User: The target is a DUF3107 domain-containing protein from Actinomycetes bacterium.

Target sequence: MAEDNDRIRMELAFDGGQIISALVNAAAADDLEKALSGSPDGVFTLDADDGSFVIPLRRVVYVKRFSREMQIGFAGSLS

Starting antibody Fv, numbered sequentially along each chain: VH: EVQLQQSGPELVKPGASVKMSCKASGYISSIPYNHWVKQKPGQGLEWIGYINTQNGEAKYNEKFKGKATLTSDKSSSTAYMELSSLTSEDSAVYYCARSSTMHYWGQGTLVTVSA VL: DIVMTQSPATLSVTPGDRVSLSCRASQSIEDELHWYRQKSHESPRLLIKYASSRASGIPSRFSGSGSGSDFTLSINSVEPEDVGVYYCQNSYEDPQTFGSGTKLEIK

Structure prediction before any mutation:
Amino acid sequence: MAEDNDRIRMELAFDGGQIISALVNAAAADDLEKALSGSPDGVFTLDADDGSFVIPLRRVVYVKRFSREMQIGFAGSLS
Amino acid sequence: EVQLQQSGPELVKPGASVKMSCKASGYISSIPYNHWVKQKPGQGLEWIGYINTQNGEAKYNEKFKGKATLTSDKSSSTAYMELSSLTSEDSAVYYCARSSTMHYWGQGTLVTVSA
Amino acid sequence: DIVMTQSPATLSVTPGDRVSLSCRASQSIEDELHWYRQKSHESPRLLIKYASSRASGIPSRFSGSGSGSDFTLSINSVEPEDVGVYYCQNSYEDPQTFGSGTKLEIK
Repeated sequence: MAEDNDRIRMELAFDGGQIISALVNAAAADDLEKALSGSPDGVFTLDADDGSFVIPLRRVVYVKRFSREMQIGFAGSLS
Repeated sequence: EVQLQQSGPELVKPGASVKMSCKASGYISSIPYNHWVKQKPGQGLEWIGYINTQNGEAKYNEKFKGKATLTSDKSSSTAYMELSSLTSEDSAVYYCARSSTMHYWGQGTLVTVSA
Repeated sequence: DIVMTQSPATLSVTPGDRVSLSCRASQSIEDELHWYRQKSHESPRLLIKYASSRASGIPSRFSGSGSGSDFTLSINSVEPEDVGVYYCQNSYEDPQTFGSGTKLEIK
């Protein structure tokens, strides 16, 4: 229960066209967005269920946080 | 599960300094913002500042500049706050809270400043 | 500094009541408003983040609404364990500020 409510899907796009998608702790997603809103120099470590990413902040073009509604059930059927 | 364990209560004299700790466990590398919040007995919450535990950058409420010093030790997953030149106005419970939305809270450290 | 004004200061209710707690910011803070509950002798607990997003583990009877400068926390059927002090908090700019709190108590 707590793990399901604590996890959200994020998409991160990078300036070379690479895009990653990961399930991350919701608090970590909040902190990534805060780090991006400041002076985005340096790196951010993002722990996902399938591994850890060290992200150069200045290379991020956008992040997308998927809503909990879209993740309910079998892969979030809405878009 | 992320948990924050704060150091025990402090009874100190005016003019002294105290350094308290906030040790984190669980997956904390992706939630680097560690906040500190003051609560005097029977009163509300007052934001002291935060430290980014990945890069050491600290931001302070101007009211607490010169009073509070925030540091962290990545290897031990511990954030610290030192309060200097203590007066009776510093007697309070001090909380650490982790994440930019303060999702995880320590149990608080009681500081009592008594002559 | 952004001033967060909460009302009412105290709210006495019967279990099952629907209640609304108000938080007003002295300037627009967009959706950078978070709600916490603090029970007696406990640490604060995050209830709602970014005005309307319920934190994990928080019962669905809690909901948040509003944006800009006027925000509401709603509890659609108060339970006895909801007793405590509720704080709103600005994260839009530093210093991050809390309201003075609304005390919820059972008659």

Advisor: Every structure and outcome here is a computed prediction, with no experimental check.

User: How does heavy Y50K/H103N/Y104H with light S56R compare with the start?

Advisor: It scores far below the start, which remains the baseline. Originally, heavy Y50 rests against target K34, heavy Y104 and light S56 hydrogen-bond to target N25 and D6 respectively, and heavy H103 makes only glancing contact. The candidate cannot be placed reliably. A lysine beside target K34 could be repelled, but no mutation is tested alone.

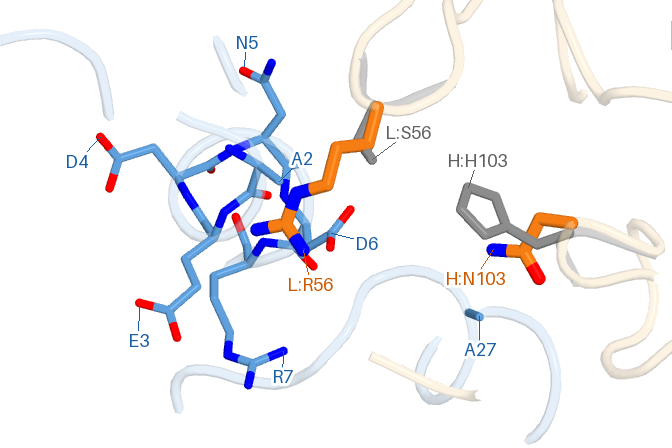
Light S56R and heavy H103N are overlaid on the baseline pose near target N5, D6 and A27, with old side chains gray, new ones orange and target residues blue. In every panel, a dashed line is a polar contact in that particular model; the discussion ignores those that don't recur across predictions.

User: What about heavy S29R/S100A with light S56K/Q96E?

Advisor: This candidate scores above the start and becomes the baseline. In CDR-H1, heavy R29 replaces serine's hydrogen bond to target D47 with a salt bridge and also reaches target T45 and S52. Light K56 makes the same exchange at target D6, while light E96 turns a faint contact with target K34 into a salt bridge. Heavy A100 loses the hydroxyl's hydrogen bonds but keeps its backbone bond to target D31, nestling against target D30, D31 and K34. Better charge pairing plausibly helps, though the contributions cannot be separated.

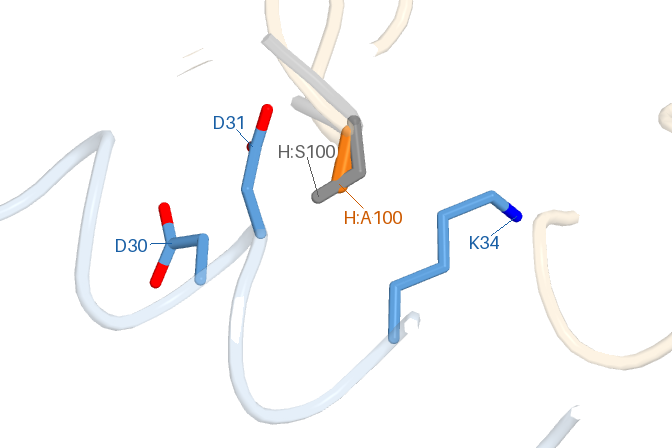
Heavy S100A is shown with target D30, D31 and K34.

User: What does heavy Y27K/Y104F do?

Advisor: It scores far below the baseline and is dropped. Heavy Y27 has no steady contact, whereas the lysine meets target E3 and sits near the like-charged target R7. Heavy F104 settles against target A27, which tyrosine only brushed. The antibody shifts, and heavy R29 loses its salt bridge to target D47, a possible reason for the decline.

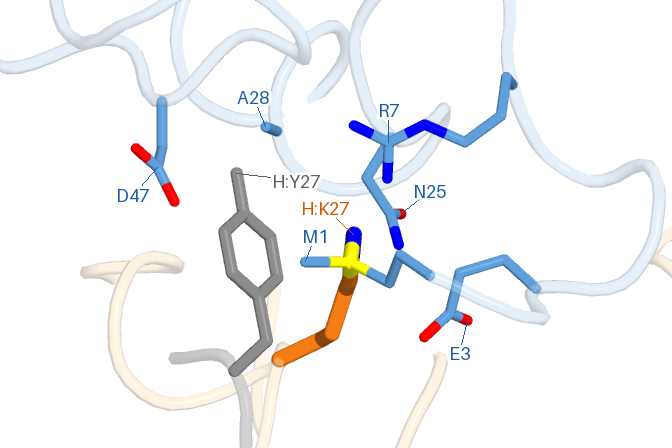
Heavy Y27K is shown with target E3, R7 and D47.

User: And heavy P32A alone?

Advisor: That scores above the baseline and is carried forward. The proline in CDR-H1 lies against target D31 and F44. Alanine keeps the F44 contact and adds a backbone hydrogen bond to D31, so the gain may come from the backbone NH that proline lacks. Heavy Q54 also reaches target F44, although some contacts disappear, including the salt bridge from light K56 to target D6.

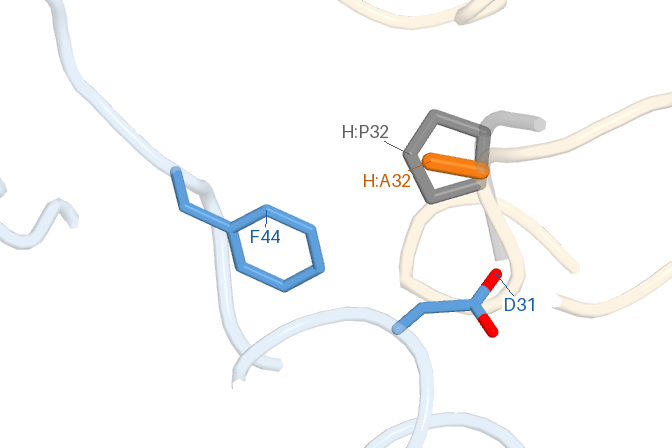
Heavy P32A is shown with target D31 and F44.

User: How does heavy Y33A/Y50N fare?

Advisor: The pair scores far below the baseline, so both tyrosines stay. Both flank target K34, and heavy Y33 also contacts target D31. The candidate has no dependable pose, but the smaller side chains probably remove the broad surfaces that support the lysine's hydrocarbon stem.

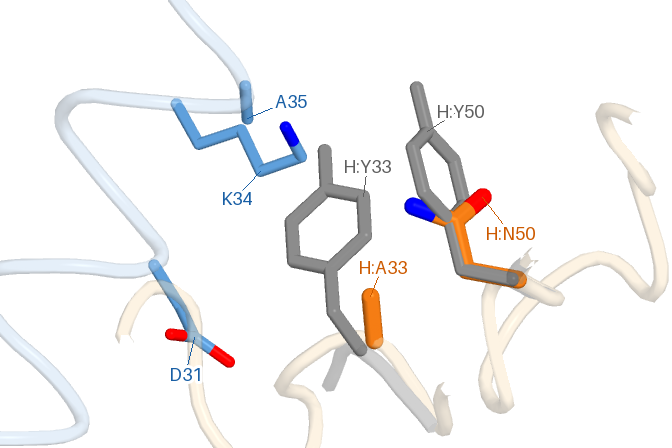
Heavy Y33A/Y50N is overlaid on the baseline pose beside target D31, K34 and A35.

User: What happens with heavy Y33W and light K49Y?

Advisor: They score far below the baseline, and neither is kept. Heavy W33 preserves tyrosine's contacts and adds target A35. Light Y49, in the framework, still touches target D30 but cannot form lysine's salt bridge. Losing that charge pair may matter, as may heavy A32 parting from target F44, despite new contacts from heavy H103.

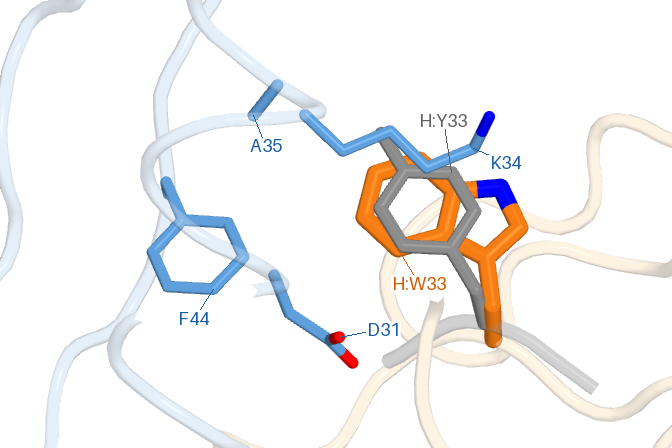
Heavy Y33W is shown with target D31, K34, A35 and F44.

User: What about heavy Y50R/S99F/Y104F with light K56L?

Advisor: This scores far below the baseline, which stands. No trustworthy pose emerges, so only the old contacts offer clues. Heavy S99 hydrogen-bonds to target D31 and the backbone of target A27, a polar spot that may not admit phenylalanine. Heavy R50 would bring positive charge toward target K34, and light L56 would remove it beside target D6. Heavy Y104 is only marginally involved.

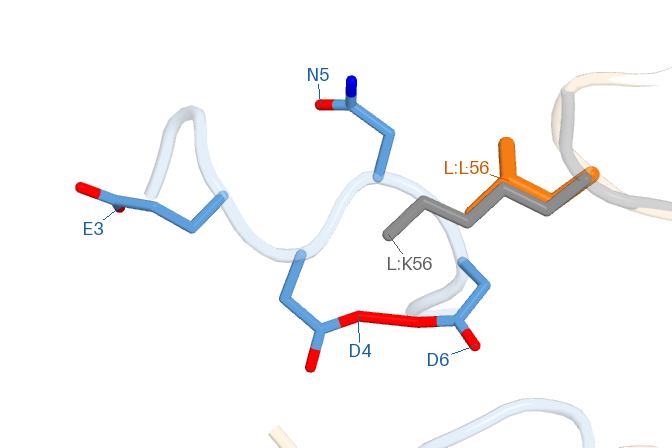
Light K56L is overlaid on the baseline pose near target E3, D4, N5 and D6.

User: And heavy I31A/Y33A/Y50W with light Y50Q?

Advisor: The candidate scores far below the baseline and is set aside. Heavy I31 normally covers target A27 and A28, heavy Y33 and Y50 meet target K34, and light Y50 grazes target D30. The new placement is uncertain. The alanines presumably leave less of the target helix covered, though either other mutation could contribute.

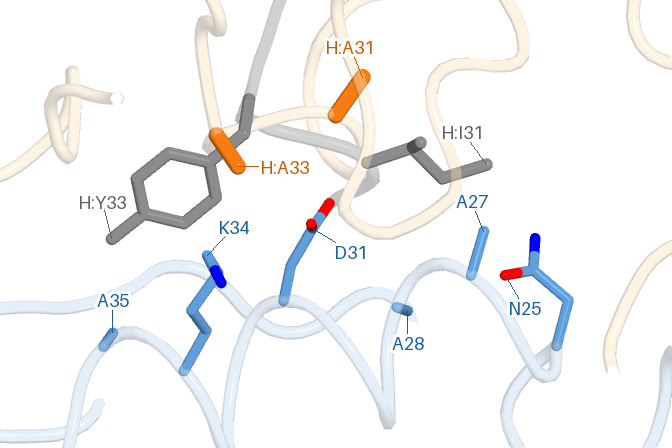
Heavy I31A/Y33A is shown with target A27, A28, D31 and K34.

User: What comes of heavy Y27R/H103R?

Advisor: It scores above the baseline and takes its place. Heavy Y27 lies against target D47 in the previous baseline, whereas the arginine only skims target D47 and A48. Heavy position 103 has no steady contact before or after. The contacts do not explain the gain, although longer-range attraction to this acidic surface is possible.

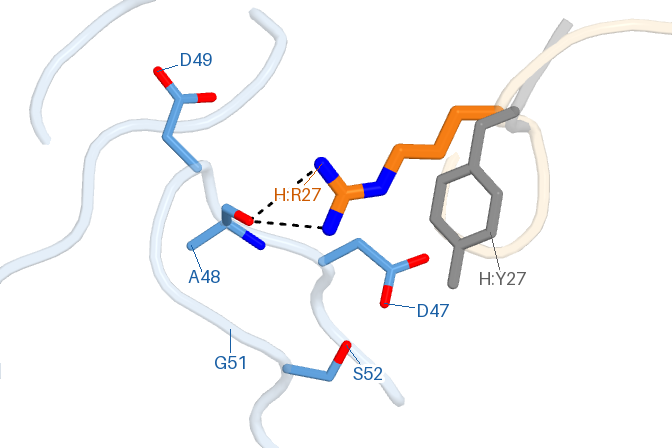
Heavy Y27R is shown with target D47, A48 and D49.

User: How about heavy R27Y/R29S with light K56S/E96Q?

Advisor: These reversions score below the baseline and are not adopted. Heavy S29 offers target D47 a hydrogen bond in place of a salt bridge, and light Q96 loses the bridge to target K34. Heavy Y27 makes no steady contact. Target D6 gains a hydrogen bond from light S56 and a salt bridge from heavy R103, apparently too little to compensate.

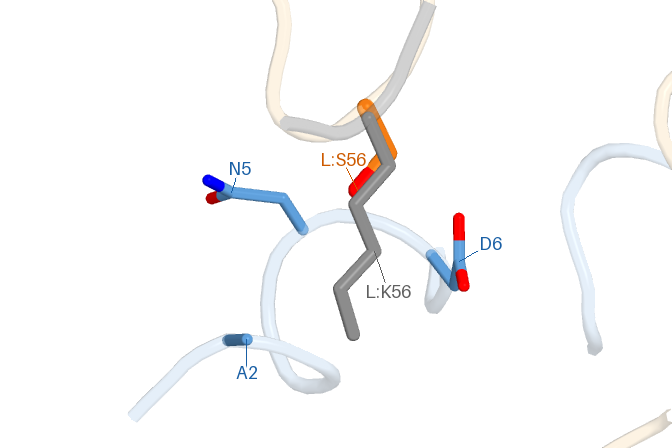
Light K56S is shown with target A2, N5 and D6.

User: What does heavy Q54G with light Y50Q give?

Advisor: It scores far below the baseline, which is retained. Heavy Q54, in CDR-H2, lies along target F44 and T45 and hydrogen-bonds to the latter's backbone, all of which glycine loses. Light Q50 only brushes target D30, where tyrosine made fuller contact. The pose moves, perhaps because support weakens on both strand and helix.

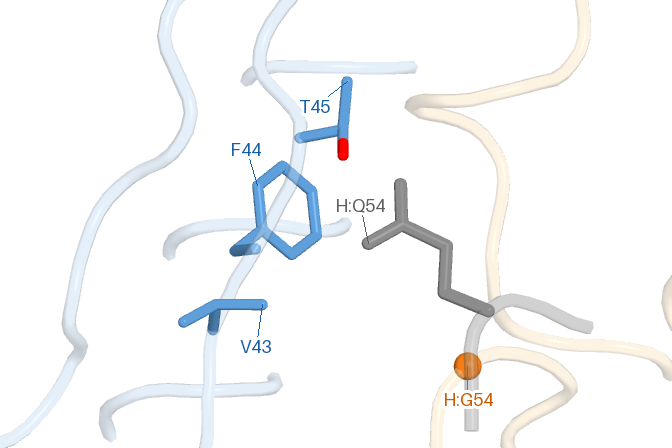
Heavy Q54G is shown with target V43, F44 and T45.

User: And heavy T101R with light E96Q?

Advisor: Together they score far below the baseline and are discarded. Heavy T101, in CDR-H3, hydrogen-bonds to target D30, and light E96 pairs with target K34. The candidate's pose is unresolved, but arginine may be too long for threonine's place, and glutamine cannot supply the negative charge.

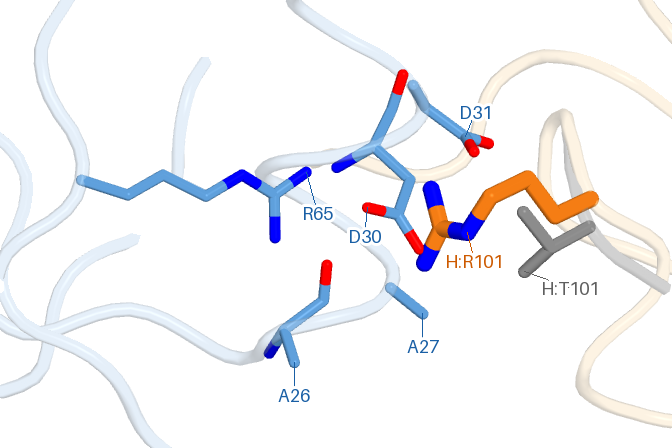
Heavy T101R is overlaid on the baseline pose near target D30, D31 and R65.

User: How does heavy R29K/Y33D do?

Advisor: It scores far below the baseline, so nothing changes. There is no reliable pose to inspect. Lysine keeps the charge that heavy R29 presents to target D47, though not its hydrogen-bonding geometry. Heavy Y33D replaces a ring lying against target D31 and K34 with a short acid that D31 might repel. Either mutation could be responsible.

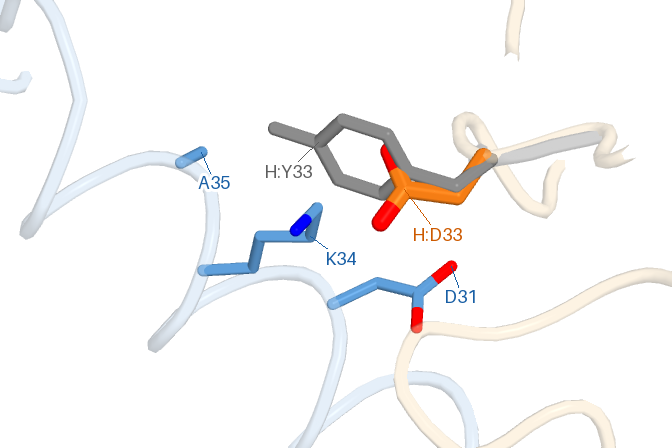
Heavy Y33D is overlaid on the baseline pose beside target D31, K34 and A35.

User: What about heavy R27H/S30F?

Advisor: This pair scores far below the baseline and is left behind. Heavy S30 hydrogen-bonds to the backbone of target T45 and D47 and to the D47 side chain, whereas phenylalanine merely leans on D47. The antibody moves, heavy H27 bonds to target N25, and heavy R29 loses its contacts with target T45, D47 and S52. A small hydroxyl probably suits this strand better than a ring.

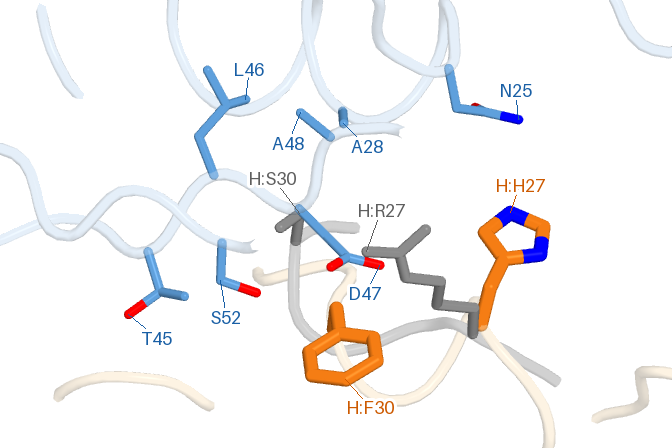
Heavy R27H/S30F is shown with target N25, T45 and D47.

User: What happens with heavy R27Y/I31A/A100S and light K56S?

Advisor: The candidate scores far below the baseline, which holds. Heavy Y27 and S100 gain hydrogen bonds to target D47 and D31 respectively, but heavy A31 no longer covers target A27 and A28, and light S56 loses target D6. In the altered pose, heavy S30 and Y33 also lose hydrogen bonds. Isoleucine may help seat CDR-H1, although its effect is not isolated.

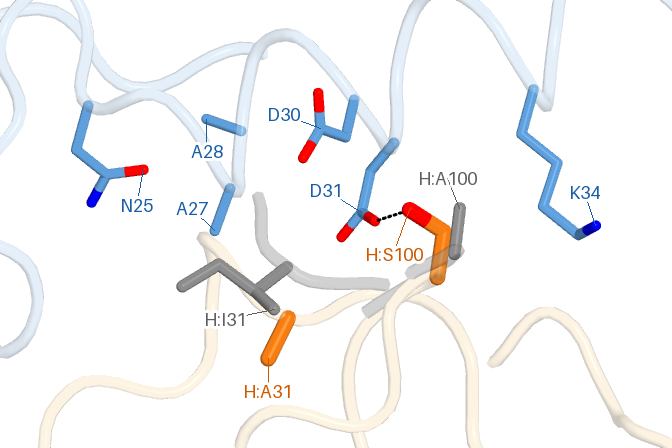
Heavy I31A/A100S is shown with target A27, A28, D31 and K34.

User: And heavy R29Y/S30K/R103F with light K56R?

Advisor: It scores far below the baseline and is not carried forward. Its placement is too uncertain to assign contacts. Heavy R29Y/S30K removes the arginine and hydroxyl that engage target T45 and D47, a plausible cost. Heavy R103F removes a charge with no steady partner, while light K56R conserves the one beside target N5 and D6.

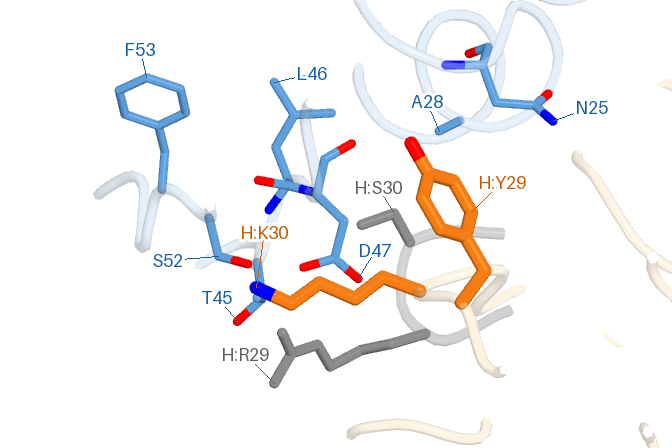
Heavy R29Y/S30K is overlaid on the baseline pose near target T45, D47 and S52.

User: Which design is best overall?

Advisor: The baseline carrying heavy Y27R/S29R/P32A/S100A/H103R and light S56K/Q96E. It scores far above the start, and its interface is predicted with confidence.

Final sequence: VH: EVQLQQSGPELVKPGASVKMSCKASGRIRSIAYNHWVKQKPGQGLEWIGYINTQNGEAKYNEKFKGKATLTSDKSSSTAYMELSSLTSEDSAVYYCARSATMRYWGQGTLVTVSA VL: DIVMTQSPATLSVTPGDRVSLSCRASQSIEDELHWYRQKSHESPRLLIKYASSRAKGIPSRFSGSGSGSDFTLSINSVEPEDVGVYYCQNSYEDPETFGSGTKLEIK

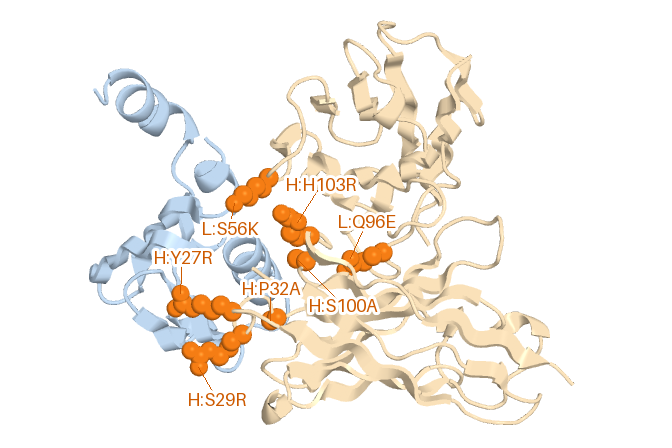
The whole final complex is shown with the target pale blue, the binder pale orange and side chains that differ from the start as orange spheres.

User: What does this target want from a binder?

Advisor: The predictions favor engaging its helix and neighboring strand together. Around target D31, they favor small residues at heavy 32, 99 and 100, with a backbone NH available at heavy 32. Along that helix, they favor hydrophobic heavy I31 over target A27 and A28, heavy Y33 and Y50 with acidic light E96 around target K34, and heavy T101 with light K49 and Y50 at target D30.

On the strand, the preferred pattern is basic heavy R29 at target D47, with the small hydroxyl of heavy S30 and the amide of heavy Q54 bonding to the target backbone. Positive charge at heavy 27 and 103 and light 56 may also help.

The predictions argue against stripping the rings around target K34, putting positive charge at heavy 50, adding bulk at heavy 30, 99 or 101, and giving up the salt bridges to target D30, K34 and D47. Only heavy P32A is tested alone, so the other preferences are inferred from combined mutations.